The target is a VRR-NUC domain protein from an uncultured Caudovirales phage. Its site is a largely hydrophobic strand, flanked by loops and by helices bearing charged side chains. The binder is a nanobody with three recognition loops, CDR1 to CDR3.

Target sequence: MVPVPTSYQAKSDYLQNNLLILRMRESQIQSQIIHWLEKEGWLVVKIIQTNKNGWPDLQIHKLGVTIFIEVKSENGIVSELQRYRHKQLTEAGFFVFITKSLKELQHEFITISEKLRQQRLVGNLN

Starting nanobody: EVQLVESGGGVVQPGGSLRLSCAASGSTFDVLYTAWYRQAPGKQRELVALINTGGSTLSADSVKGRFTISRVNAKDTVYLQMNSLRPEDTALYYCYMEVSVSSGSEKYWGQGTLVTVSS

The predicted pose of the binder on its target:
């Protein structure tokens, strides 16, 4: 049996290892964000698979409000398909946020989180 | 590149109304949302309201029922209708836009338009 060329196999292993490293760093960022959002009272759903490519990583729910969050590592790129999904979601009336870190999201969410706490008191009439 | 120009600020009496406009120009095709912020003297900048291309809105409790954010379809213009104005609404009002780009998002601020509510 003649093996597949070694250089091709080495390139394939190299690409796989680099993809795994990228996913681990992004997954760590996602975990930090999920933990913080749950502490802030959000119901957080991590999206693993959908029938639509480019779907955002997280859906979060609180008091009838749904928000989508795209999480990227420092090296991550928002693909054209992801940008198309973001446009579809915003046109459907959902807010979409893109973040590369917990700190970045916290900065953007301080105002929104504060507003949602106040809106919860008003919107909890039933 | 996006440029935001606010207009419509001015001096009004308590109980009066104003309509602020935010006109956007440049590459505005992947907008995540547009918002109004305000900053009173000696205070931190605060969110007033936000709107997305689907027309969904969120607003601060301090202005709920008095201020309405809106947009006109097929135009890059967002409005803030301010009714029942109070002296504590006196502030510099800023338009803000966040746009999806390949590196993440970009954030744009207008120069601000002044609203003064005084007798």

All structures and binding changes here are computed, not measured. Numbering is sequential along each chain, without an antibody scheme. Each mutant is made from the parent sequence, the best nanobody so far, and combines substitutions, so individual effects can only be inferred.

Relative to the starting sequence, threonine in place of Asp30, isoleucine in place of Leu32 and glutamine in place of Leu58 are predicted to strongly disfavor complex formation. In CDR1, Asp30 forms a salt bridge with target Arg83, and Leu32 rests on target Val96 and Ile98; in CDR2, Leu58 covers target Phe95. The mutant cannot be placed reliably, but lost charge pairing and poorer hydrophobic fit are plausible costs.

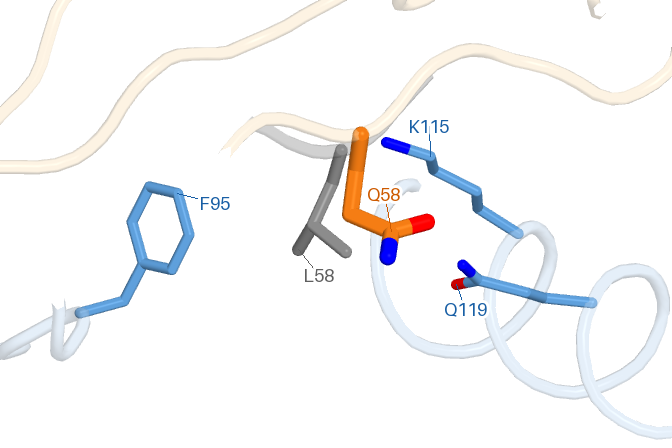
Glutamine (orange) in place of Leu58 (gray), overlaid on the parent pose, with target Phe95, Lys115 and Gln119 (blue). Dashes in these pictures mark polar contacts in a single prediction; some don't hold up in repeat predictions, and the text doesn't count them.

With lysine in place of Asn52, valine in place of Gly54 and proline in place of Gly104, modelled association deteriorates sharply. The parent's CDR2 hydrogen-bonds to the target backbone, Asn52 at Gly93 and Phe94, and Gly54 at Thr90, while Gly104 in CDR3 only grazes the surface. No dependable complex emerges, though a long lysine seems unlikely to reproduce asparagine's bonds.

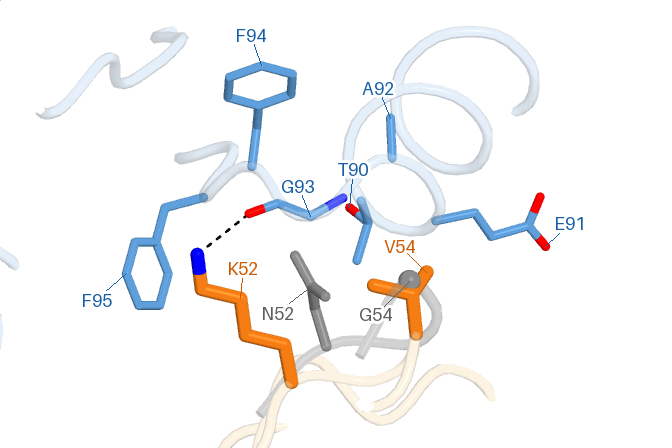
Lysine in place of Asn52 and valine in place of Gly54, with target Thr90 to Phe95.

Glycine in place of Leu32 and arginine in place of Gly104 greatly decrease predicted affinity. The binding geometry is uncertain, but glycine removes the side chain that covers target Val96 and Ile98, and arginine may crowd CDR3 near target Val78.

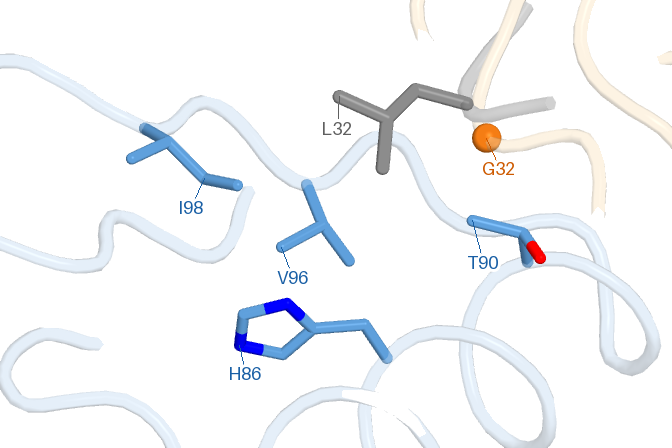
Glycine in place of Leu32, with target Val96 and Ile98.

Aspartate in place of Gly54, phenylalanine in place of Ser102 and histidine in place of Ser105 are expected to disfavor complex formation heavily. In the parent, Gly54 and Ser102 pair backbone to backbone with target Thr90 and Val78, respectively, and Ser105 brushes target Ile98. The new side chains might disturb CDR2 or CDR3, but there is no trustworthy structure to say which.

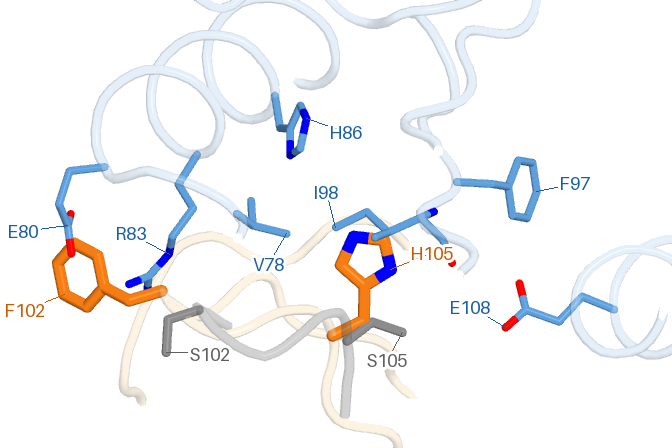
Phenylalanine in place of Ser102 and histidine in place of Ser105, overlaid on the parent pose, with target Val78, Arg83 and Ile98.

With glutamate in place of Tyr33 and isoleucine in place of Leu58, computed association deteriorates severely. Tyr33 of CDR1 lies against target Phe95 and Phe97, and Leu58 shares Phe95. Although the mutant's placement is unresolved, a carboxylate is probably a poor partner for these rings. The starting sequence remains the parent.

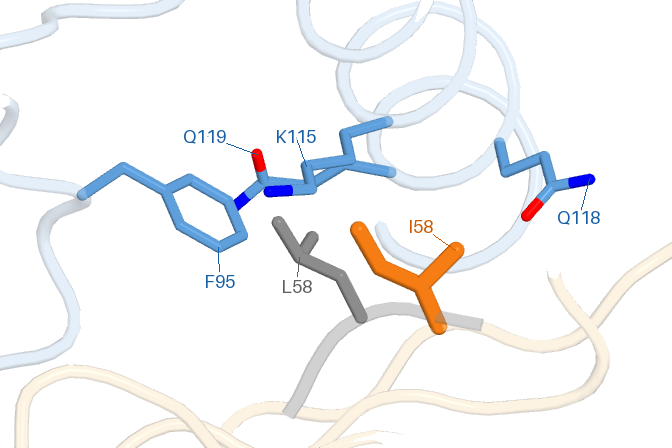
Isoleucine in place of Leu58, with target Phe95 and Lys115.

Tryptophan in place of Tyr33 and phenylalanine in place of Gly54 increase predicted affinity. Trp33 keeps target Phe95 and Phe97, reaches Glu108 and hydrogen-bonds to the Val96 backbone. Phe54 exchanges the backbone bond to target Thr90 for packing against Gly93. A broad indole with a hydrogen-bond donor plausibly suits this aromatic strand, though either substitution could be responsible. This mutant becomes the parent sequence.

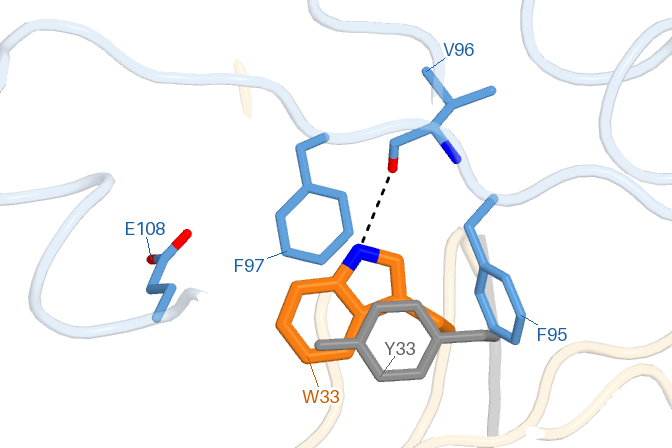
Tryptophan in place of Tyr33, with target Phe95, Val96, Phe97 and Glu108.

Relative to this parent, asparagine in place of Ser56 and methionine in place of Leu58 are predicted to disfavor complex formation. In CDR2, Asn56 retains serine's bond to the target Gly93 backbone but leaves Phe95. Met58 stays on target Phe95 and trades Val65 for Ile67, while binder Leu50 loses target Phe97. Thinner coverage of the aromatic patch may be the cost.

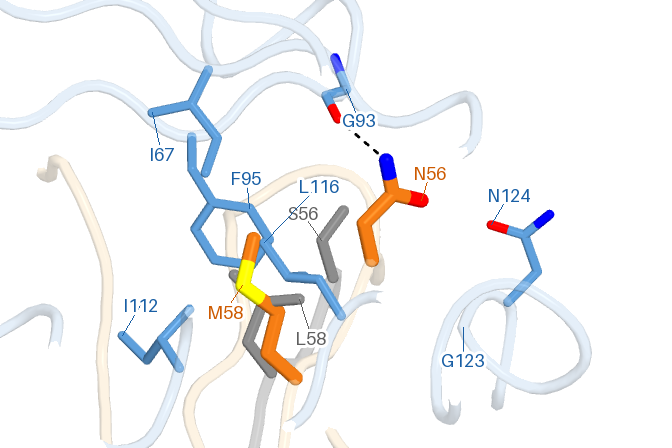
Methionine in place of Leu58 and asparagine in place of Ser56, with target Ile67, Gly93 and Phe95.

With tyrosine in place of Trp33 and glutamine in place of Glu98, modelled association deteriorates. In CDR3, Gln98 replaces a like-charge encounter with target Glu108 by a hydrogen bond, which looks helpful. Tyr33, however, gives up target Glu108 and the Val96 backbone bond, and losing the indole may outweigh the electrostatic relief.

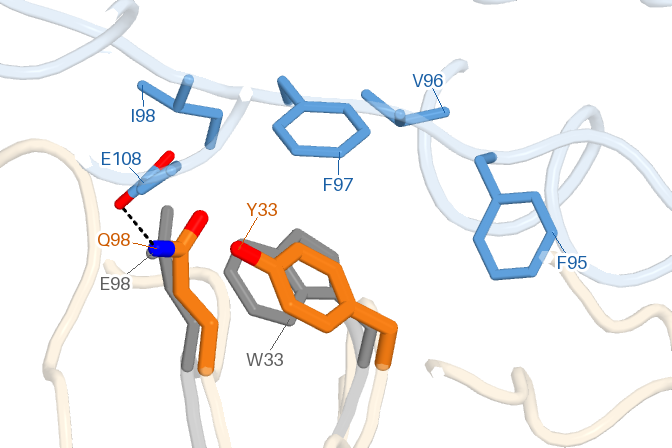
Tyrosine in place of Trp33 and glutamine in place of Glu98, with target Phe95 to Ile98 and Glu108.

Proline in place of Leu50 and leucine in place of Tyr96 decrease computed affinity steeply. Leu50 of CDR2 spans target Phe95, Phe97 and Ile110, whereas proline reaches only Phe95 and may distort its own strand. In CDR3, Leu96 loses tyrosine's glancing contact with target Glu108. A smaller hydrophobic interface is a likely explanation.

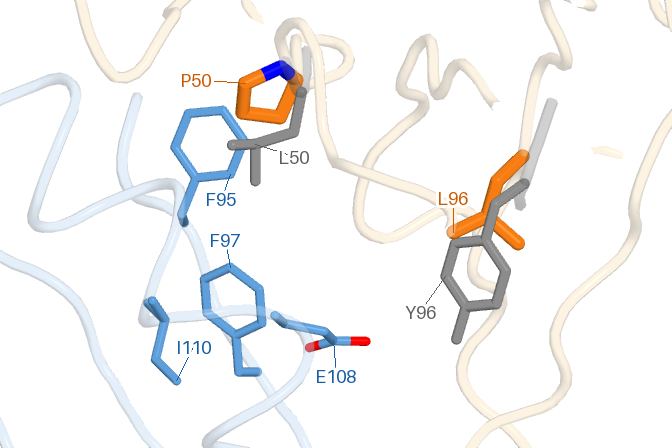
Proline in place of Leu50 and leucine in place of Tyr96, with target Phe95, Phe97, Glu108 and Ile110.

Serine in place of Leu32 and leucine in place of Ser103 are expected to strongly disfavor complex formation. Small, polar Ser32 abandons target Val96 and Ile98 and merely skims Thr90. In CDR3, Leu103 loses the bond from its backbone to target Lys100 and scarcely meets Ile77. The new leucine apparently finds no surface comparable to the one vacated.

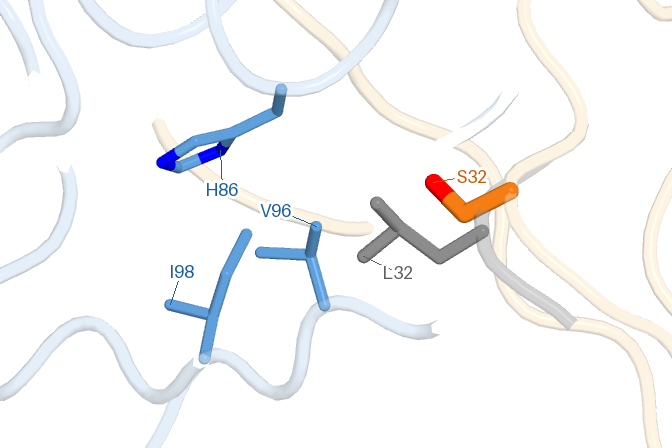
Serine in place of Leu32, with target His86, Val96 and Ile98.

With tyrosine in place of Trp33 and phenylalanine in place of Ser100, predicted association deteriorates greatly. Ser100 of CDR3 hydrogen-bonds to target Arg83 through both backbone and hydroxyl. The mutant has no convincing arrangement on the target, but phenylalanine lacks that hydroxyl and may be too bulky, compounding the loss of the indole.

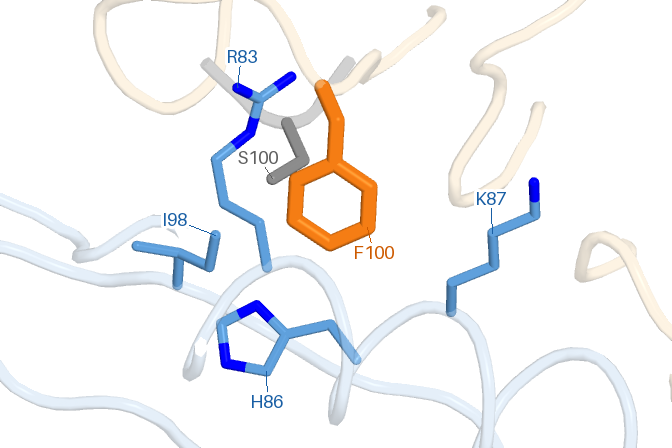
Phenylalanine in place of Ser100, overlaid on the parent pose, with target Arg83, His86 and Ile98.

Proline in place of Ser100 and leucine in place of Ser103 sharply decrease modelled affinity. These serines tie CDR3 to target Arg83 and Lys100, respectively. Proline removes a hydroxyl and restricts the backbone, so the loop may no longer fit, although no reliable complex confirms this.

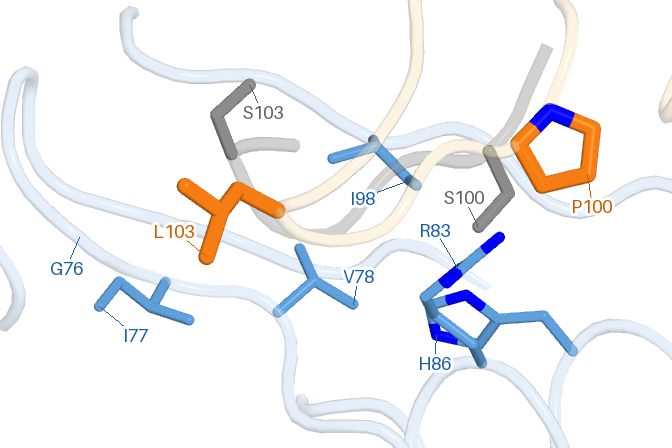
Proline in place of Ser100 and leucine in place of Ser103, overlaid on the parent pose, with target Ile77, Val78 and Arg83.

Relative to the parent sequence, histidine in place of Phe54 and arginine in place of Glu98 are predicted to favor complex formation. His54 lies against target Gly93 as phenylalanine does. Arg98 turns repulsion from target Glu108 into a salt bridge and bonds to the target Ile98 backbone, while binder Tyr96 settles against Glu108. Charge reversal is an appealing explanation, but it is not tested alone. Both substitutions are carried forward.

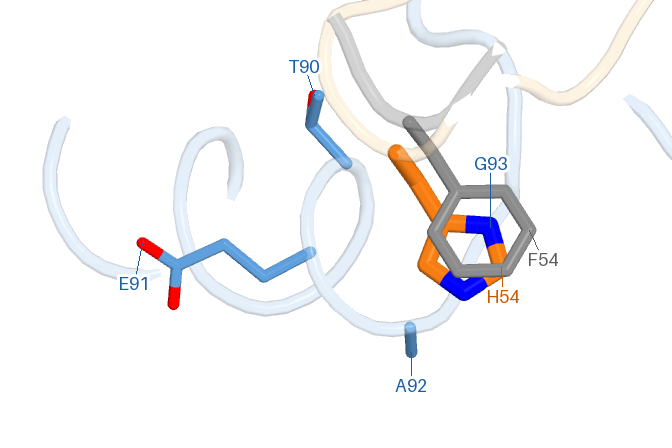
Histidine in place of Phe54, with target Thr90 to Gly93.

With arginine in place of Tyr96, tyrosine in place of Arg98 and glutamine in place of Val101, computed association deteriorates severely. Locally, CDR3 looks well served: Arg96 takes over the salt bridge to target Glu108, Tyr98 meets target Phe97 and Glu108, and the Gln101 backbone bonds to target Arg83, which valine only grazes. Yet the nanobody shifts, and CDR1 loses contacts, including those of Asp30 with target Arg83 and Leu32 with target Ile98. These losses may outweigh the local gains.

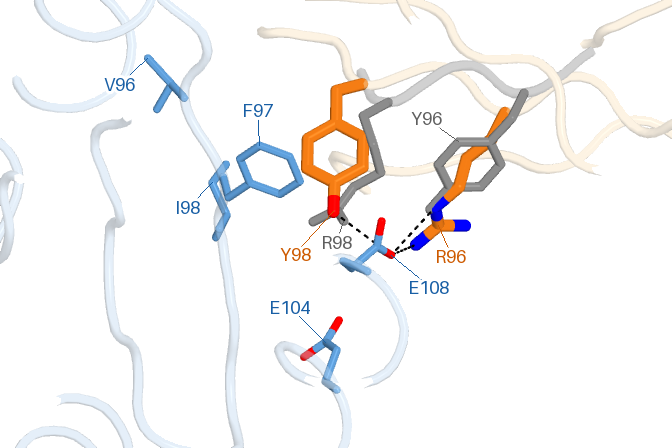
Tyrosine in place of Arg98 and arginine in place of Tyr96, with target Phe97, Glu104 and Glu108.

Tyrosine in place of Phe29, glycine in place of His54 and threonine in place of Ser100 increase predicted affinity. Position 29 in CDR1, previously without steady contact, now brushes target Arg83. Gly54 gives up packing on target Gly93 and recovers the Thr90 backbone bond. Thr100, with its extra methyl group, exchanges hydrogen bonds to target Arg83 for packing against Val78, Arg83 and Ile98. The nanobody moves, bringing Trp33 and Leu50 onto target Ile112 while Trp33 loses its bond to target Val96. Better hydrophobic fit may explain the gain, and this mutant becomes the parent sequence.

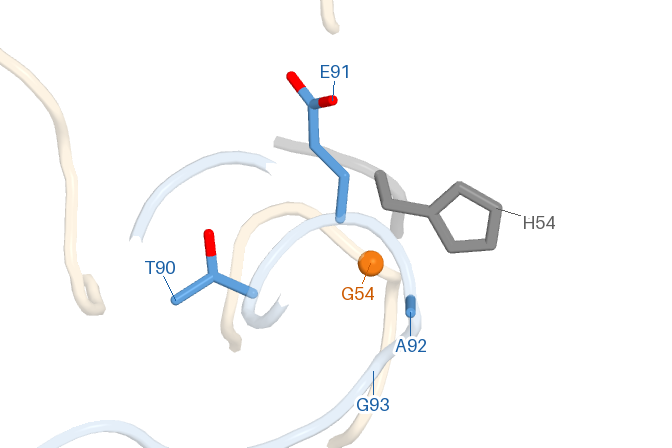
Glycine in place of His54, with target Thr90 to Gly93.

Relative to this parent, isoleucine in place of Gly54 and phenylalanine in place of Leu58 are expected to disfavor complex formation heavily. Ile54 leans on target Glu91 and Gly93 but forfeits the Thr90 backbone bond, and Phe58 keeps leucine's partners except target Leu116. Binder Asn52 also loses target Gly93, and binder Leu32 loses target Val96. Since phenylalanine and histidine at position 54 appear in improved mutants, bulk alone is an unlikely cause; branching near the backbone, or the ring at position 58, may be responsible.

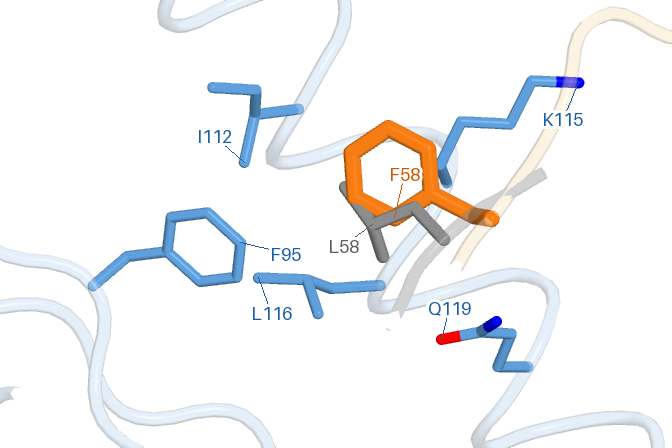
Phenylalanine in place of Leu58, with target Phe95, Ile112, Lys115 and Leu116.

The best design therefore carries Tyr29, Trp33, Arg98 and Thr100, with Gly54 restored. Its interface is modelled confidently, and it is predicted to bind far better than the starting nanobody.

Final sequence: EVQLVESGGGVVQPGGSLRLSCAASGSTYDVLWTAWYRQAPGKQRELVALINTGGSTLSADSVKGRFTISRVNAKDTVYLQMNSLRPEDTALYYCYMRVTVSSGSEKYWGQGTLVTVSS

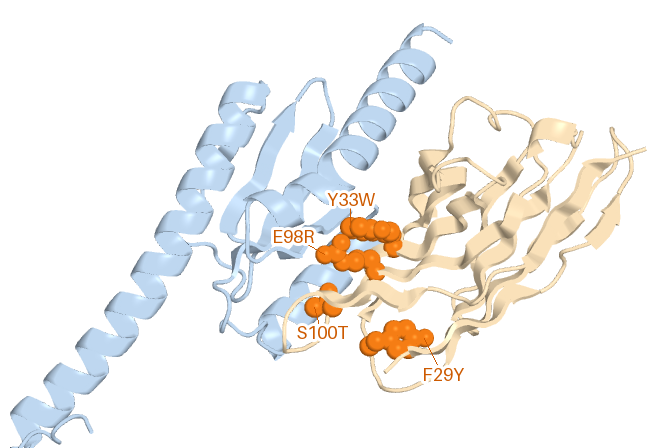
The final complex, with the target pale blue, the binder pale orange and side chains that differ from the start as orange spheres.

The predictions favor a binder that covers the target's Phe95 to Ile98 strand and nearby Ile112 with hydrophobic side chains: tryptophan at position 33 and leucines at 32, 50 and 58. Beside these, they favor compact CDR2 residues, Asn52, Thr53, Gly54 and Ser56, that hydrogen-bond to the target backbone between Thr90 and Phe94. Complementary charges line the rim, with Asp30 facing target Arg83, framework Asp61 facing target Lys115, and Arg98 facing target Glu104 and Glu108. In CDR3, Tyr96 also engages Glu108, a small residue suits position 100, and the backbones of Ser102 and Ser103 hold target Val78 and Lys100.

Although no substitution is tested alone, the predictions argue against shrinking the hydrophobic residues or making them polar, against proline at binder positions 50 and 100, against a large ring at 100, and against valine or isoleucine at 54. They also caution against moving the arginine from 98 to 96, even when its salt bridge survives.